Side-chain swaps in a minibinder for a DUF971 protein

The target is a DUF971 domain-containing protein from Paraburkholderia.

Target sequence: MNTPLEVRNAPDALSLVWPSGETQRFAHADLRRACPCAACRSARLGGNTLEIAEAIRVREIAPMGYGVQLVFSDGHDRGIFPWRWFEQFDARR

Starting binder sequence: HLKFKFNFEVMGEHLADTLKEDVEEFREDFAAAVSSMSDEEIDKFADSFVKYSKDDHEVLGKLIGVILELMKSNRELYQKVLDKVLERIKKYQ

Modelled complex:
Amino acid sequence: MNTPLEVRNAPDALSLVWPSGETQRFAHADLRRACPCAACRSARLGGNTLEIAEAIRVREIAPMGYGVQLVFSDGHDRGIFPWRWFEQFDARR
Amino acid sequence: HLKFKFNFEVMGEHLADTLKEDVEEFREDFAAAVSSMSDEEIDKFADSFVKYSKDDHEVLGKLIGVILELMKSNRELYQKVLDKVLERIKKYQ
């Protein structure tokens, strides 16, 4: 399992730096829309539209051995993003 | 302290849900999580997982099975995990 060297919460985005030197940036709202928790995945599969404010922020970052928990400004705290999630995402920047 | 509470409560619940869906994915995530935790953190995780799953005997049985499997590769670590899980099963019966 590849683990980032740094995960940094900027005011407008979450940034990751990988051992390869590759970097990624994710807008906070994009992370909230893509939250892989069971409830959010079920809502997307059921066709429910999630209304996410563009002003939403990642309020807390809590690393775990296989990923990171993100706590959002709307109170959503169920999202654990595995490191593999970030590796699979198209991050051409 | 609220950060620690959220991490272990969410992680225990997330991993319990993962185990219901995909035992192989659970094994990978569980091993990665446990290998990076202190003894205190393992205890808090076991409490959260078992409390969340107290009425799901099938999930608890699967958890014990995975722990026994992982014990073949790291007996000392997973014996501690097993002991903490069994203690919590008795506590929440």

All structures here are computed, and each change in binding reflects how a model judges the variant's interface, with nothing measured.

What happens when the binder takes E13D in helix 1, with E28R and A32S in helix 2?

Result: The variant underperforms in silico. In the parent sequence, E13 forms a salt bridge with target R78, while E28 and A32 rest against target M1 and Y66. The variant cannot be placed reliably. A shorter acid, a reversed charge or a more polar side chain beside an aromatic ring could each be responsible.

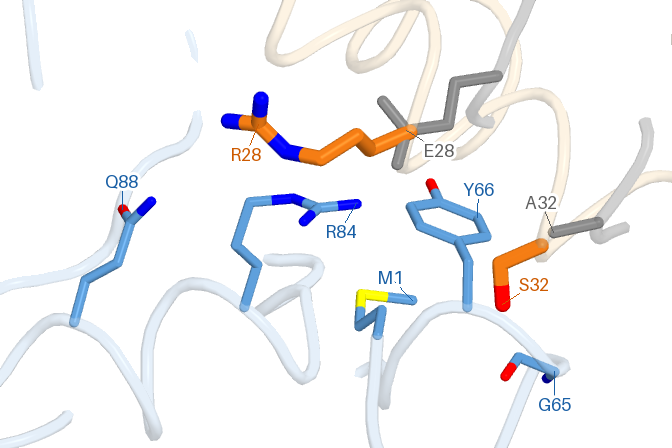
A32S and E28R near target M1, Y66 and R84, with old side chains gray, new ones orange and target residues blue. Only one of the repeated predictions is pictured each time, with dashes for its possible hydrogen bonds; the discussion ignores those that don't recur across predictions.

How does the binder fare with L15I and E28Y?

Result: Binding is predicted to weaken. The parent's L15 touches target Y66 and its E28 touches target M1, but the variant's position is uncertain. Isoleucine branches close to the backbone and tyrosine adds bulk, so either may fit poorly.

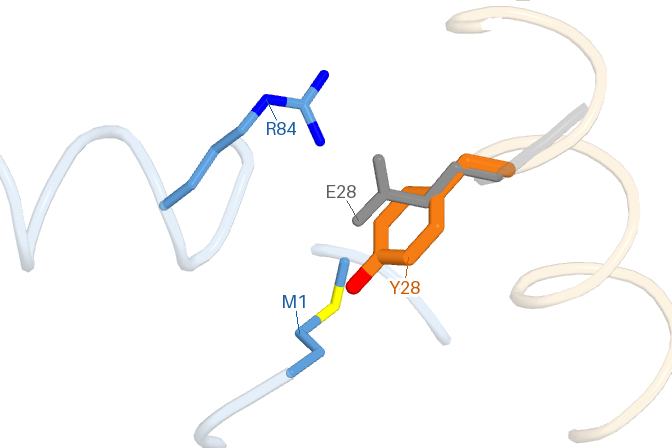
E28Y laid onto the earlier pose, near target M1 and R84.

What does F6Y do in the binder's N-terminal loop?

Result: This variant outperforms in silico and becomes the parent sequence. F6 only grazes target Q69, whereas Y6 lies against target M64. Binder L2 also gains contact with target W83, and binder F4 with target M64 and G65. The added hydroxyl appears to favor a closer fit of the whole loop, though it makes no evident hydrogen bond to the target.

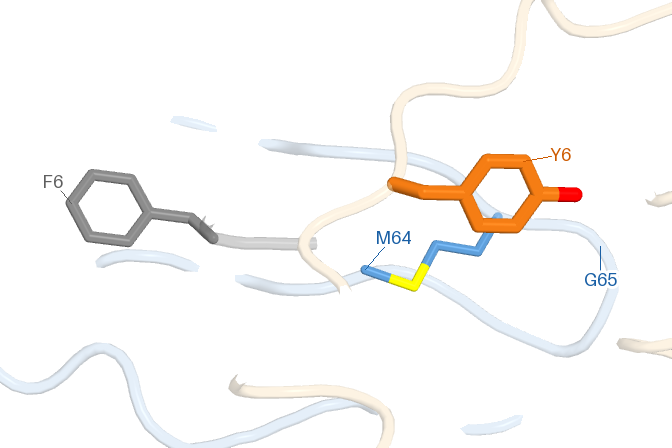
F6Y beside target M64 and G65, with the old binder laid onto the new pose.

What comes of pairing K5W in the loop with V10E in helix 1?

Result: The pair is predicted to weaken binding greatly. Binder K5 touches target A62 and shares a backbone hydrogen bond with target P63, while binder V10 nestles against target Q69, R78 and I80. No dependable arrangement emerges for the variant. Burying a charge against target I80 may be costly, or tryptophan may crowd the loop.

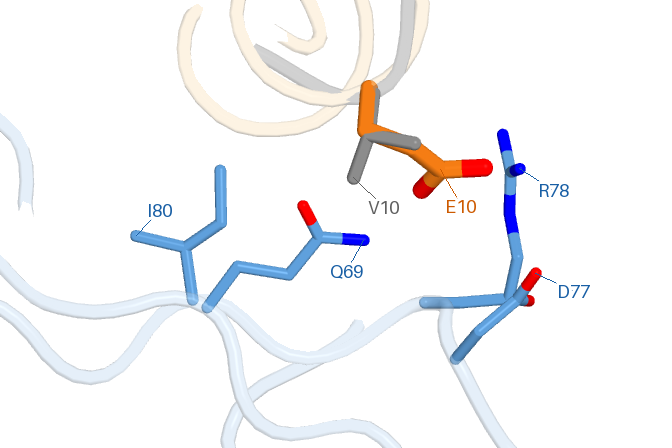
V10E laid onto the earlier pose, near target Q69, R78 and I80.

How do F4N, E13Q and D29Y work together?

Result: The variant outperforms in silico, and all three swaps enter the parent sequence. Binder N4 gives up phenylalanine's contact with target P63, stays against target M64 and hydrogen-bonds to the backbone of target G65. Q13 trades the salt bridge to target R78 for a hydrogen bond. Y29 keeps aspartate's contacts with target Y66 and P82 and reaches target M1.

Target R84 loses its salt bridges to binder positions 25 and 29 but pairs with binder E28, and binder H14 loses a hydrogen bond to the backbone of target I80. Broader ring contact and the new loop hydrogen bond may outweigh these losses, though neither is tested alone.

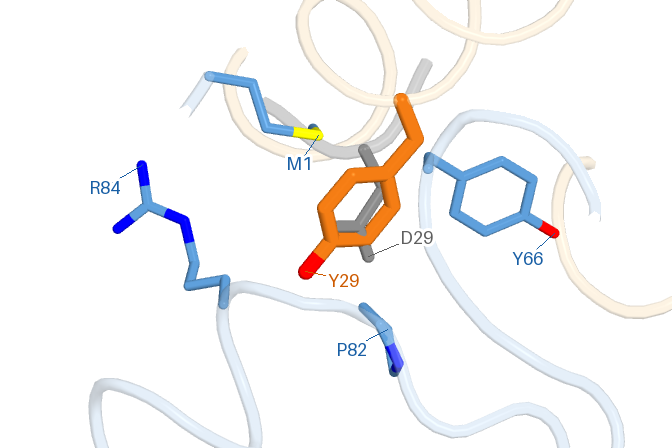
D29Y among target M1, Y66, P82 and R84.

What follows from L15F, D17W and A33Y across the binder's first two helices?

Result: Predicted binding weakens sharply. The parent's L15 and A33 both touch target Y66, while D17 has no lasting partner on the target. The model cannot settle on a placement for the variant, perhaps because larger rings overfill the space around target Y66.

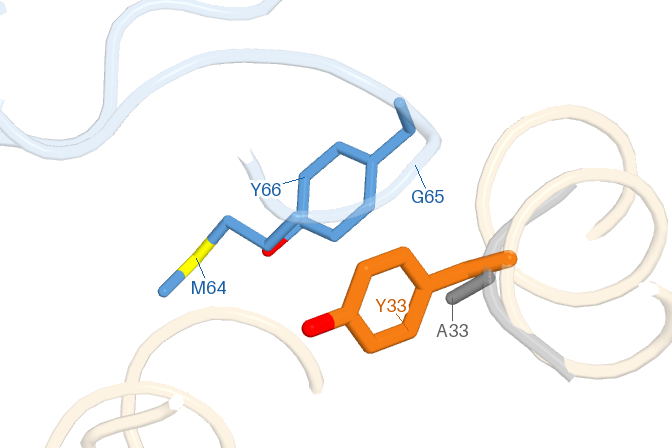
A33Y laid onto the earlier pose, near target M64, G65 and Y66.

How does the binder respond to L2M, M11R and Y29A?

Result: It underperforms by a wide margin in silico. In the parent sequence, L2 meets target V7 and W83, M11 meets target M64 and Y66, and Y29 covers target M1, Y66 and P82. The variant has no trustworthy pose. Arginine brings charge to a largely nonpolar patch and alanine removes a ring, both plausible costs.

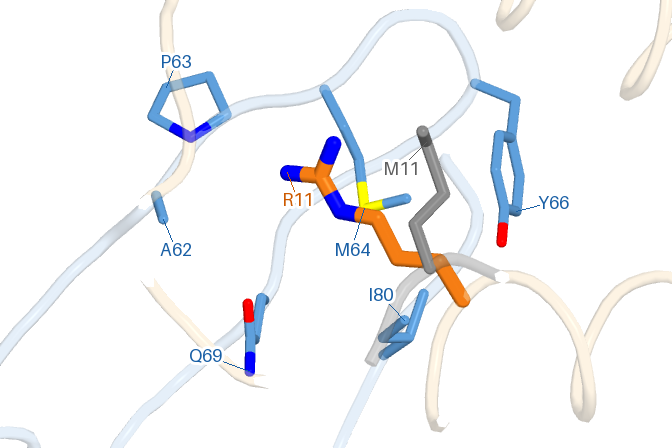
M11R near target M64, Y66, Q69 and I80.

What is the effect of L2F and N7M in the loop, with L15W in helix 1?

Result: The swaps are predicted to weaken binding substantially. They alter the residues touching target V7 and W83, target Q69 and target Y66, respectively, and the bound arrangement becomes uncertain. Each new side chain is larger, so crowding is a possible cause.

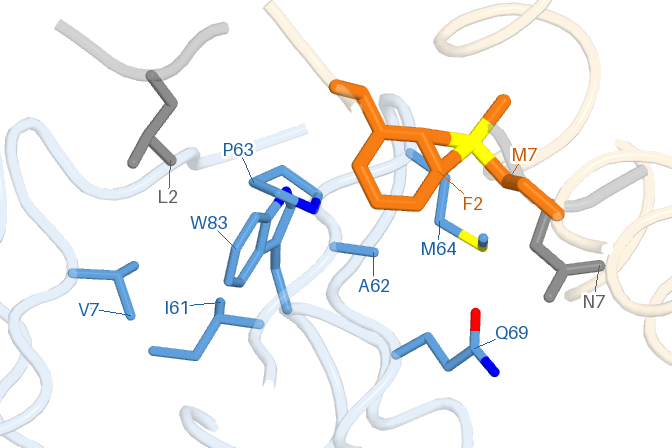
L2F and N7M laid onto the earlier pose, near target V7, Q69 and W83.

What does Y29E do on its own?

Result: The variant heavily underperforms in silico. Binder E29 still touches target Y66 and P82 and adds a hydrogen bond to Y66, but loses target M1, and the binder shifts. Binder V10 leaves target R78 and I80, and binder H14 loses its hydrogen bond to target Y66.

New salt bridges from binder K3 to target E60 and binder D17 to target R78 do not compensate, nor does binder M11 reaching target I80. Aspartate served at position 29 earlier, but in this parent the ring seems to hold the binder in register.

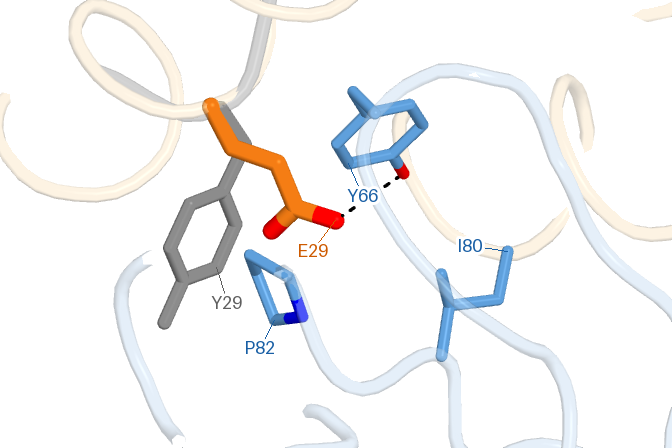
Y29E near target Y66, I80 and P82, with the old binder laid onto the new pose.

Where do L2M and H14M leave the binder?

Result: Modelled binding is much weaker. The parent's L2 lies against target V7 and W83, and its H14 touches target Y66 and I80 while hydrogen-bonding to Y66. The variant cannot be positioned with any certainty. Methionine is poorly suited to that hydrogen bond, though L2M may also contribute.

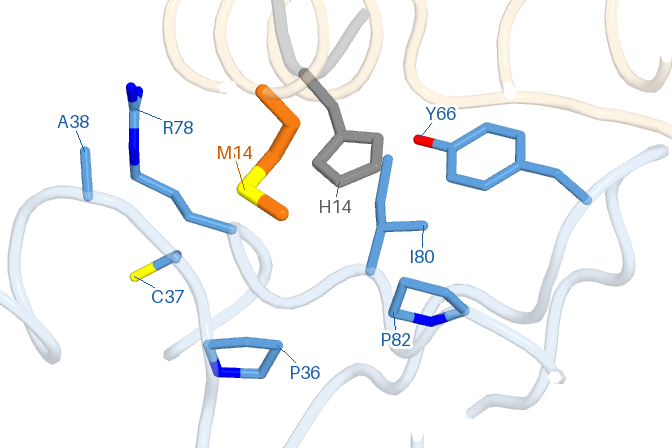
H14M near target Y66, R78, I80 and P82.

What happens with Y6M and Y29V together?

Result: In silico, the variant falls far short of the parent sequence. It removes the binder rings that rest on target M64 and on target M1, Y66 and P82, and no reliable complex results. Both tyrosines may provide flat surfaces that these replacements cannot match.

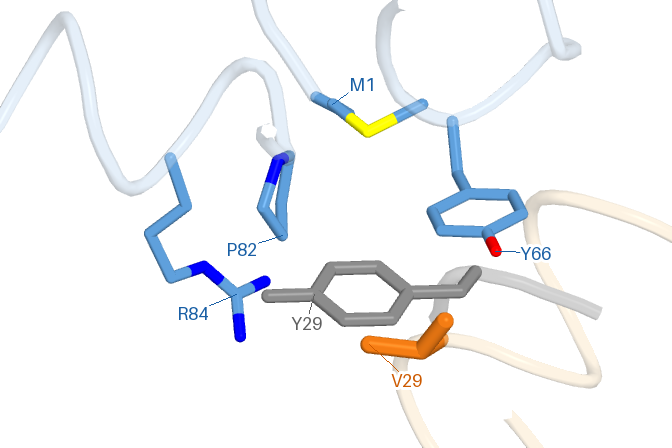
Y29V near target M1, Y66, P82 and R84.

How does N7T in the loop combine with M11W in helix 1?

Result: Predicted binding is essentially unchanged, and the parent sequence stays. Binder T7 turns a simple contact with target Q69 into a hydrogen bond. W11 keeps methionine's contacts with target M64 and Y66 and extends to target G67, V68, Q69 and I80, while binder A33 and M37 reach target M64. There appears to be room for a large ring, but the contacts do not explain the lack of gain.

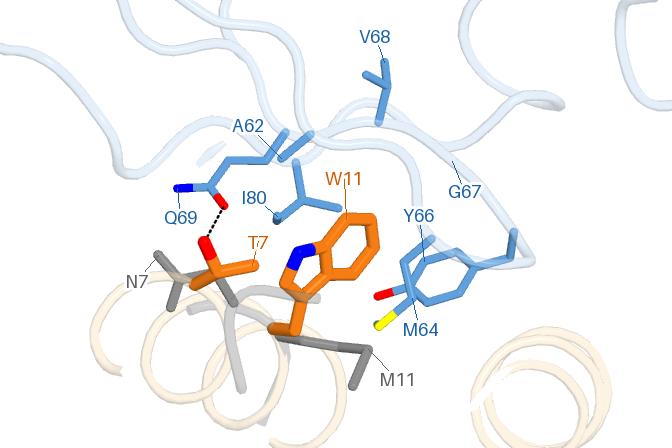
M11W and N7T near target M64, Y66, Q69 and I80.

What do N4H and Y29N do?

Result: Together they are predicted to weaken binding markedly. Binder H4 touches target P63 but lacks asparagine's contact with target M64 and its hydrogen bond to the backbone of target G65. N29 retains target Y66 while losing M1 and P82. Thinner contact at either site could account for the drop.

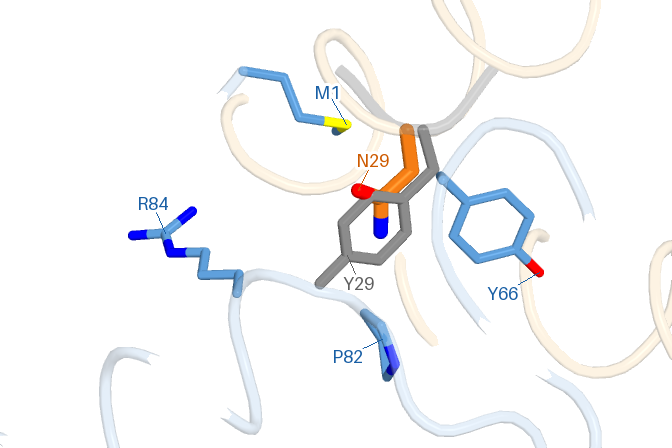
Y29N near target M1, Y66, P82 and R84.

What does A32G change in helix 2?

Result: This single swap makes the binder underperform severely in silico. A32 sits against target M1 and Y66, whereas G32 only brushes target M64, G65 and Y66, and the binder moves. The methyl group probably fills a small gap, and glycine may also loosen the helix.

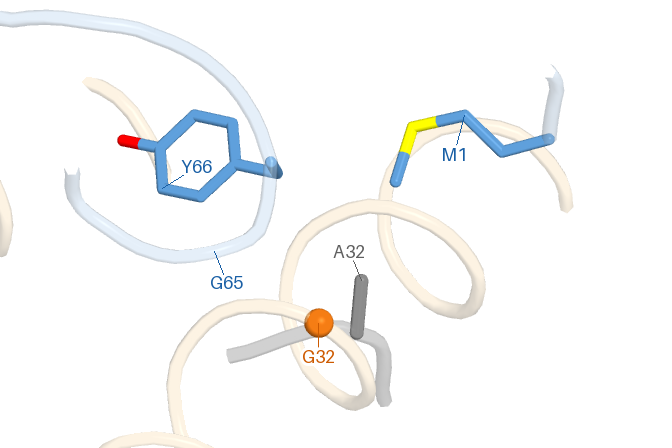
A32G beside target M1, G65 and Y66.

How do Q13N and Y29I fare as a pair?

Result: A large loss of binding is predicted. The parent's Q13 hydrogen-bonds to target R78 and its Y29 spans target M1, Y66 and P82, but the variant's placement is unresolved. Asparagine may be too short, and isoleucine's nonpolar bulk may not replace a flat ring.

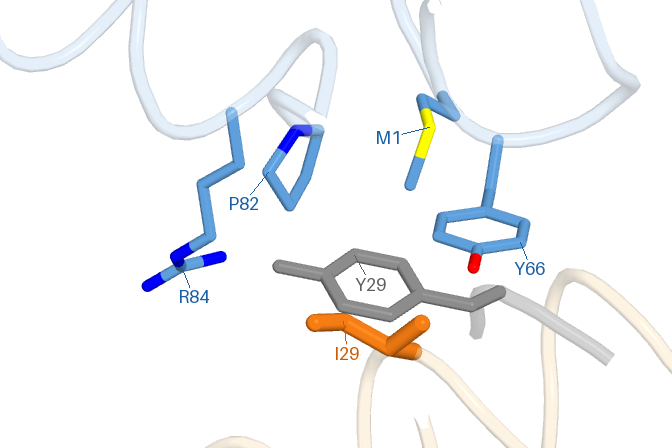
Y29I near target M1, Y66, P82 and R84.

What comes of N4S, Q13E and H14D?

Result: The variant performs on a par with the parent sequence in silico and is not kept. Binder S4 loses the hold on target M64 and G65, while E13 restores the salt bridge to target R78. D14 keeps the hydrogen bond to target Y66 and the contact with target I80, without histidine's packing against Y66. Gains and losses may cancel.

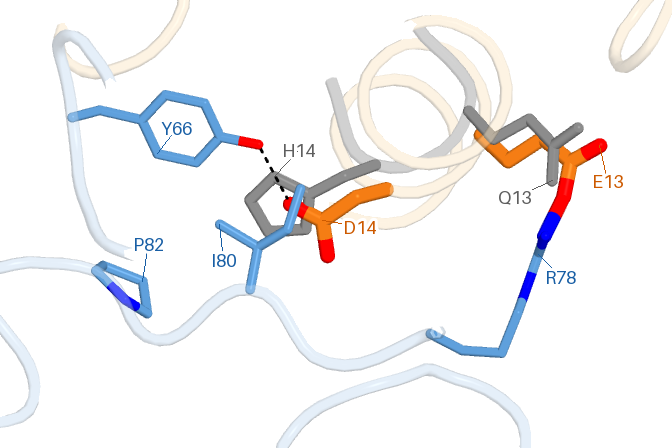
H14D and Q13E near target Y66, R78 and I80.

What happens when H14D is paired with K5H?

Result: The variant strongly outperforms in silico, and both swaps join the parent sequence. Binder H5 loses lysine's contact with target A62 but preserves the backbone hydrogen bond with target P63. D14 again hydrogen-bonds to target Y66 and touches target I80. Binder D17 gains target A38, while binder A33 leaves target Y66.

These modest changes do not explain so large a gain. A less positive binder may suit a site flanked by arginines, but H14D also appeared in an unimproved variant, so neither swap can take sole credit.

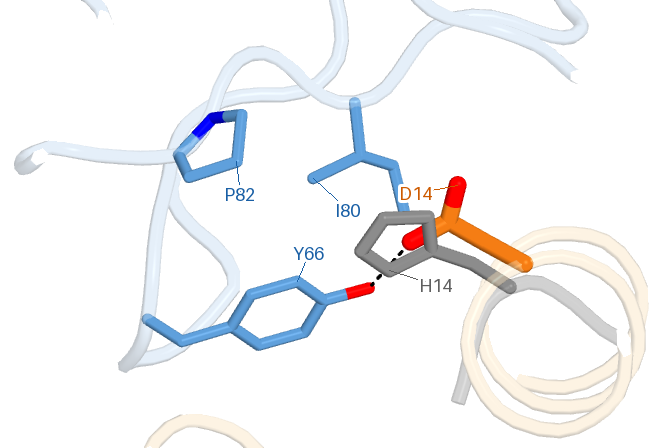
H14D beside target Y66, I80 and P82.

What do K3L in the loop and D17K in helix 1 bring?

Result: They are predicted to weaken binding considerably. Binder L3 skims target P63, as lysine did, and also M64, while K17 still touches target A38. The binder shifts, its A33 regaining target Y66 as its L2 loses target E6 and W83 and its N4 loses target P63. Repulsion between K17 and nearby target R41 is one possible cause.

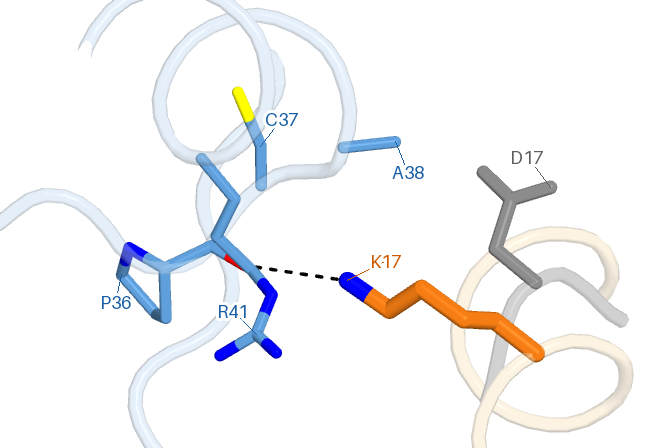
D17K near target P36, C37, A38 and R41.

The best design overall carries F4N, K5H, F6Y, E13Q, H14D and D29Y. It far outperforms the starting binder in silico, and its interface is predicted with confidence.

Final binder sequence: HLKNHYNFEVMGQDLADTLKEDVEEFREYFAAAVSSMSDEEIDKFADSFVKYSKDDHEVLGKLIGVILELMKSNRELYQKVLDKVLERIKKYQ

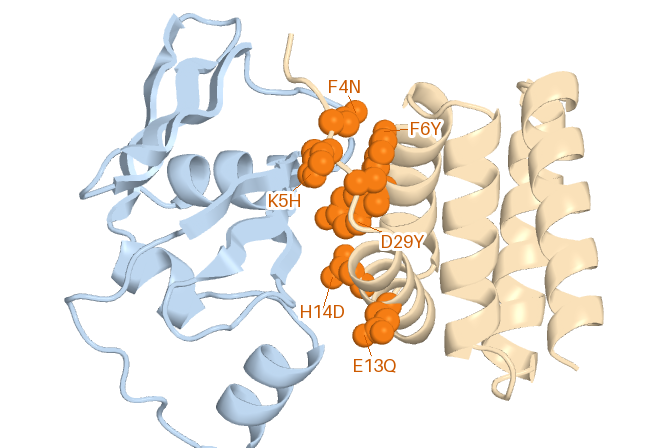
The final complex, with the target pale blue, the binder pale orange and side chains that differ from the start as orange spheres.

The predictions favor a binder that surrounds target Y66 with M11, L15, A32 and Y29 and offers it a hydrogen bond from position 14, best as aspartate alongside H5. Single swaps give the clearest support to tyrosine at 29, alanine at 32 and tyrosine at 6, which rests on target M64. In the binder's loop, the favored design also sets L2 against target V7 and W83, and uses N4 and the backbone at position 5 to hydrogen-bond with the backbone of target G65 and P63.

Toward the edges, the predictions favor nonpolar V10 against target I80, and polar or acidic partners for the target's arginines: Q13 for R78, E21 for R41 and E28 for R84. They disfavor losing the ring at binder position 29 or the methyl at 32. More tentatively, since these swaps come in groups, they disfavor replacing L2 or L15, shortening position 13, placing charge at 10 or 11, and adding positive charge at 17 or 28.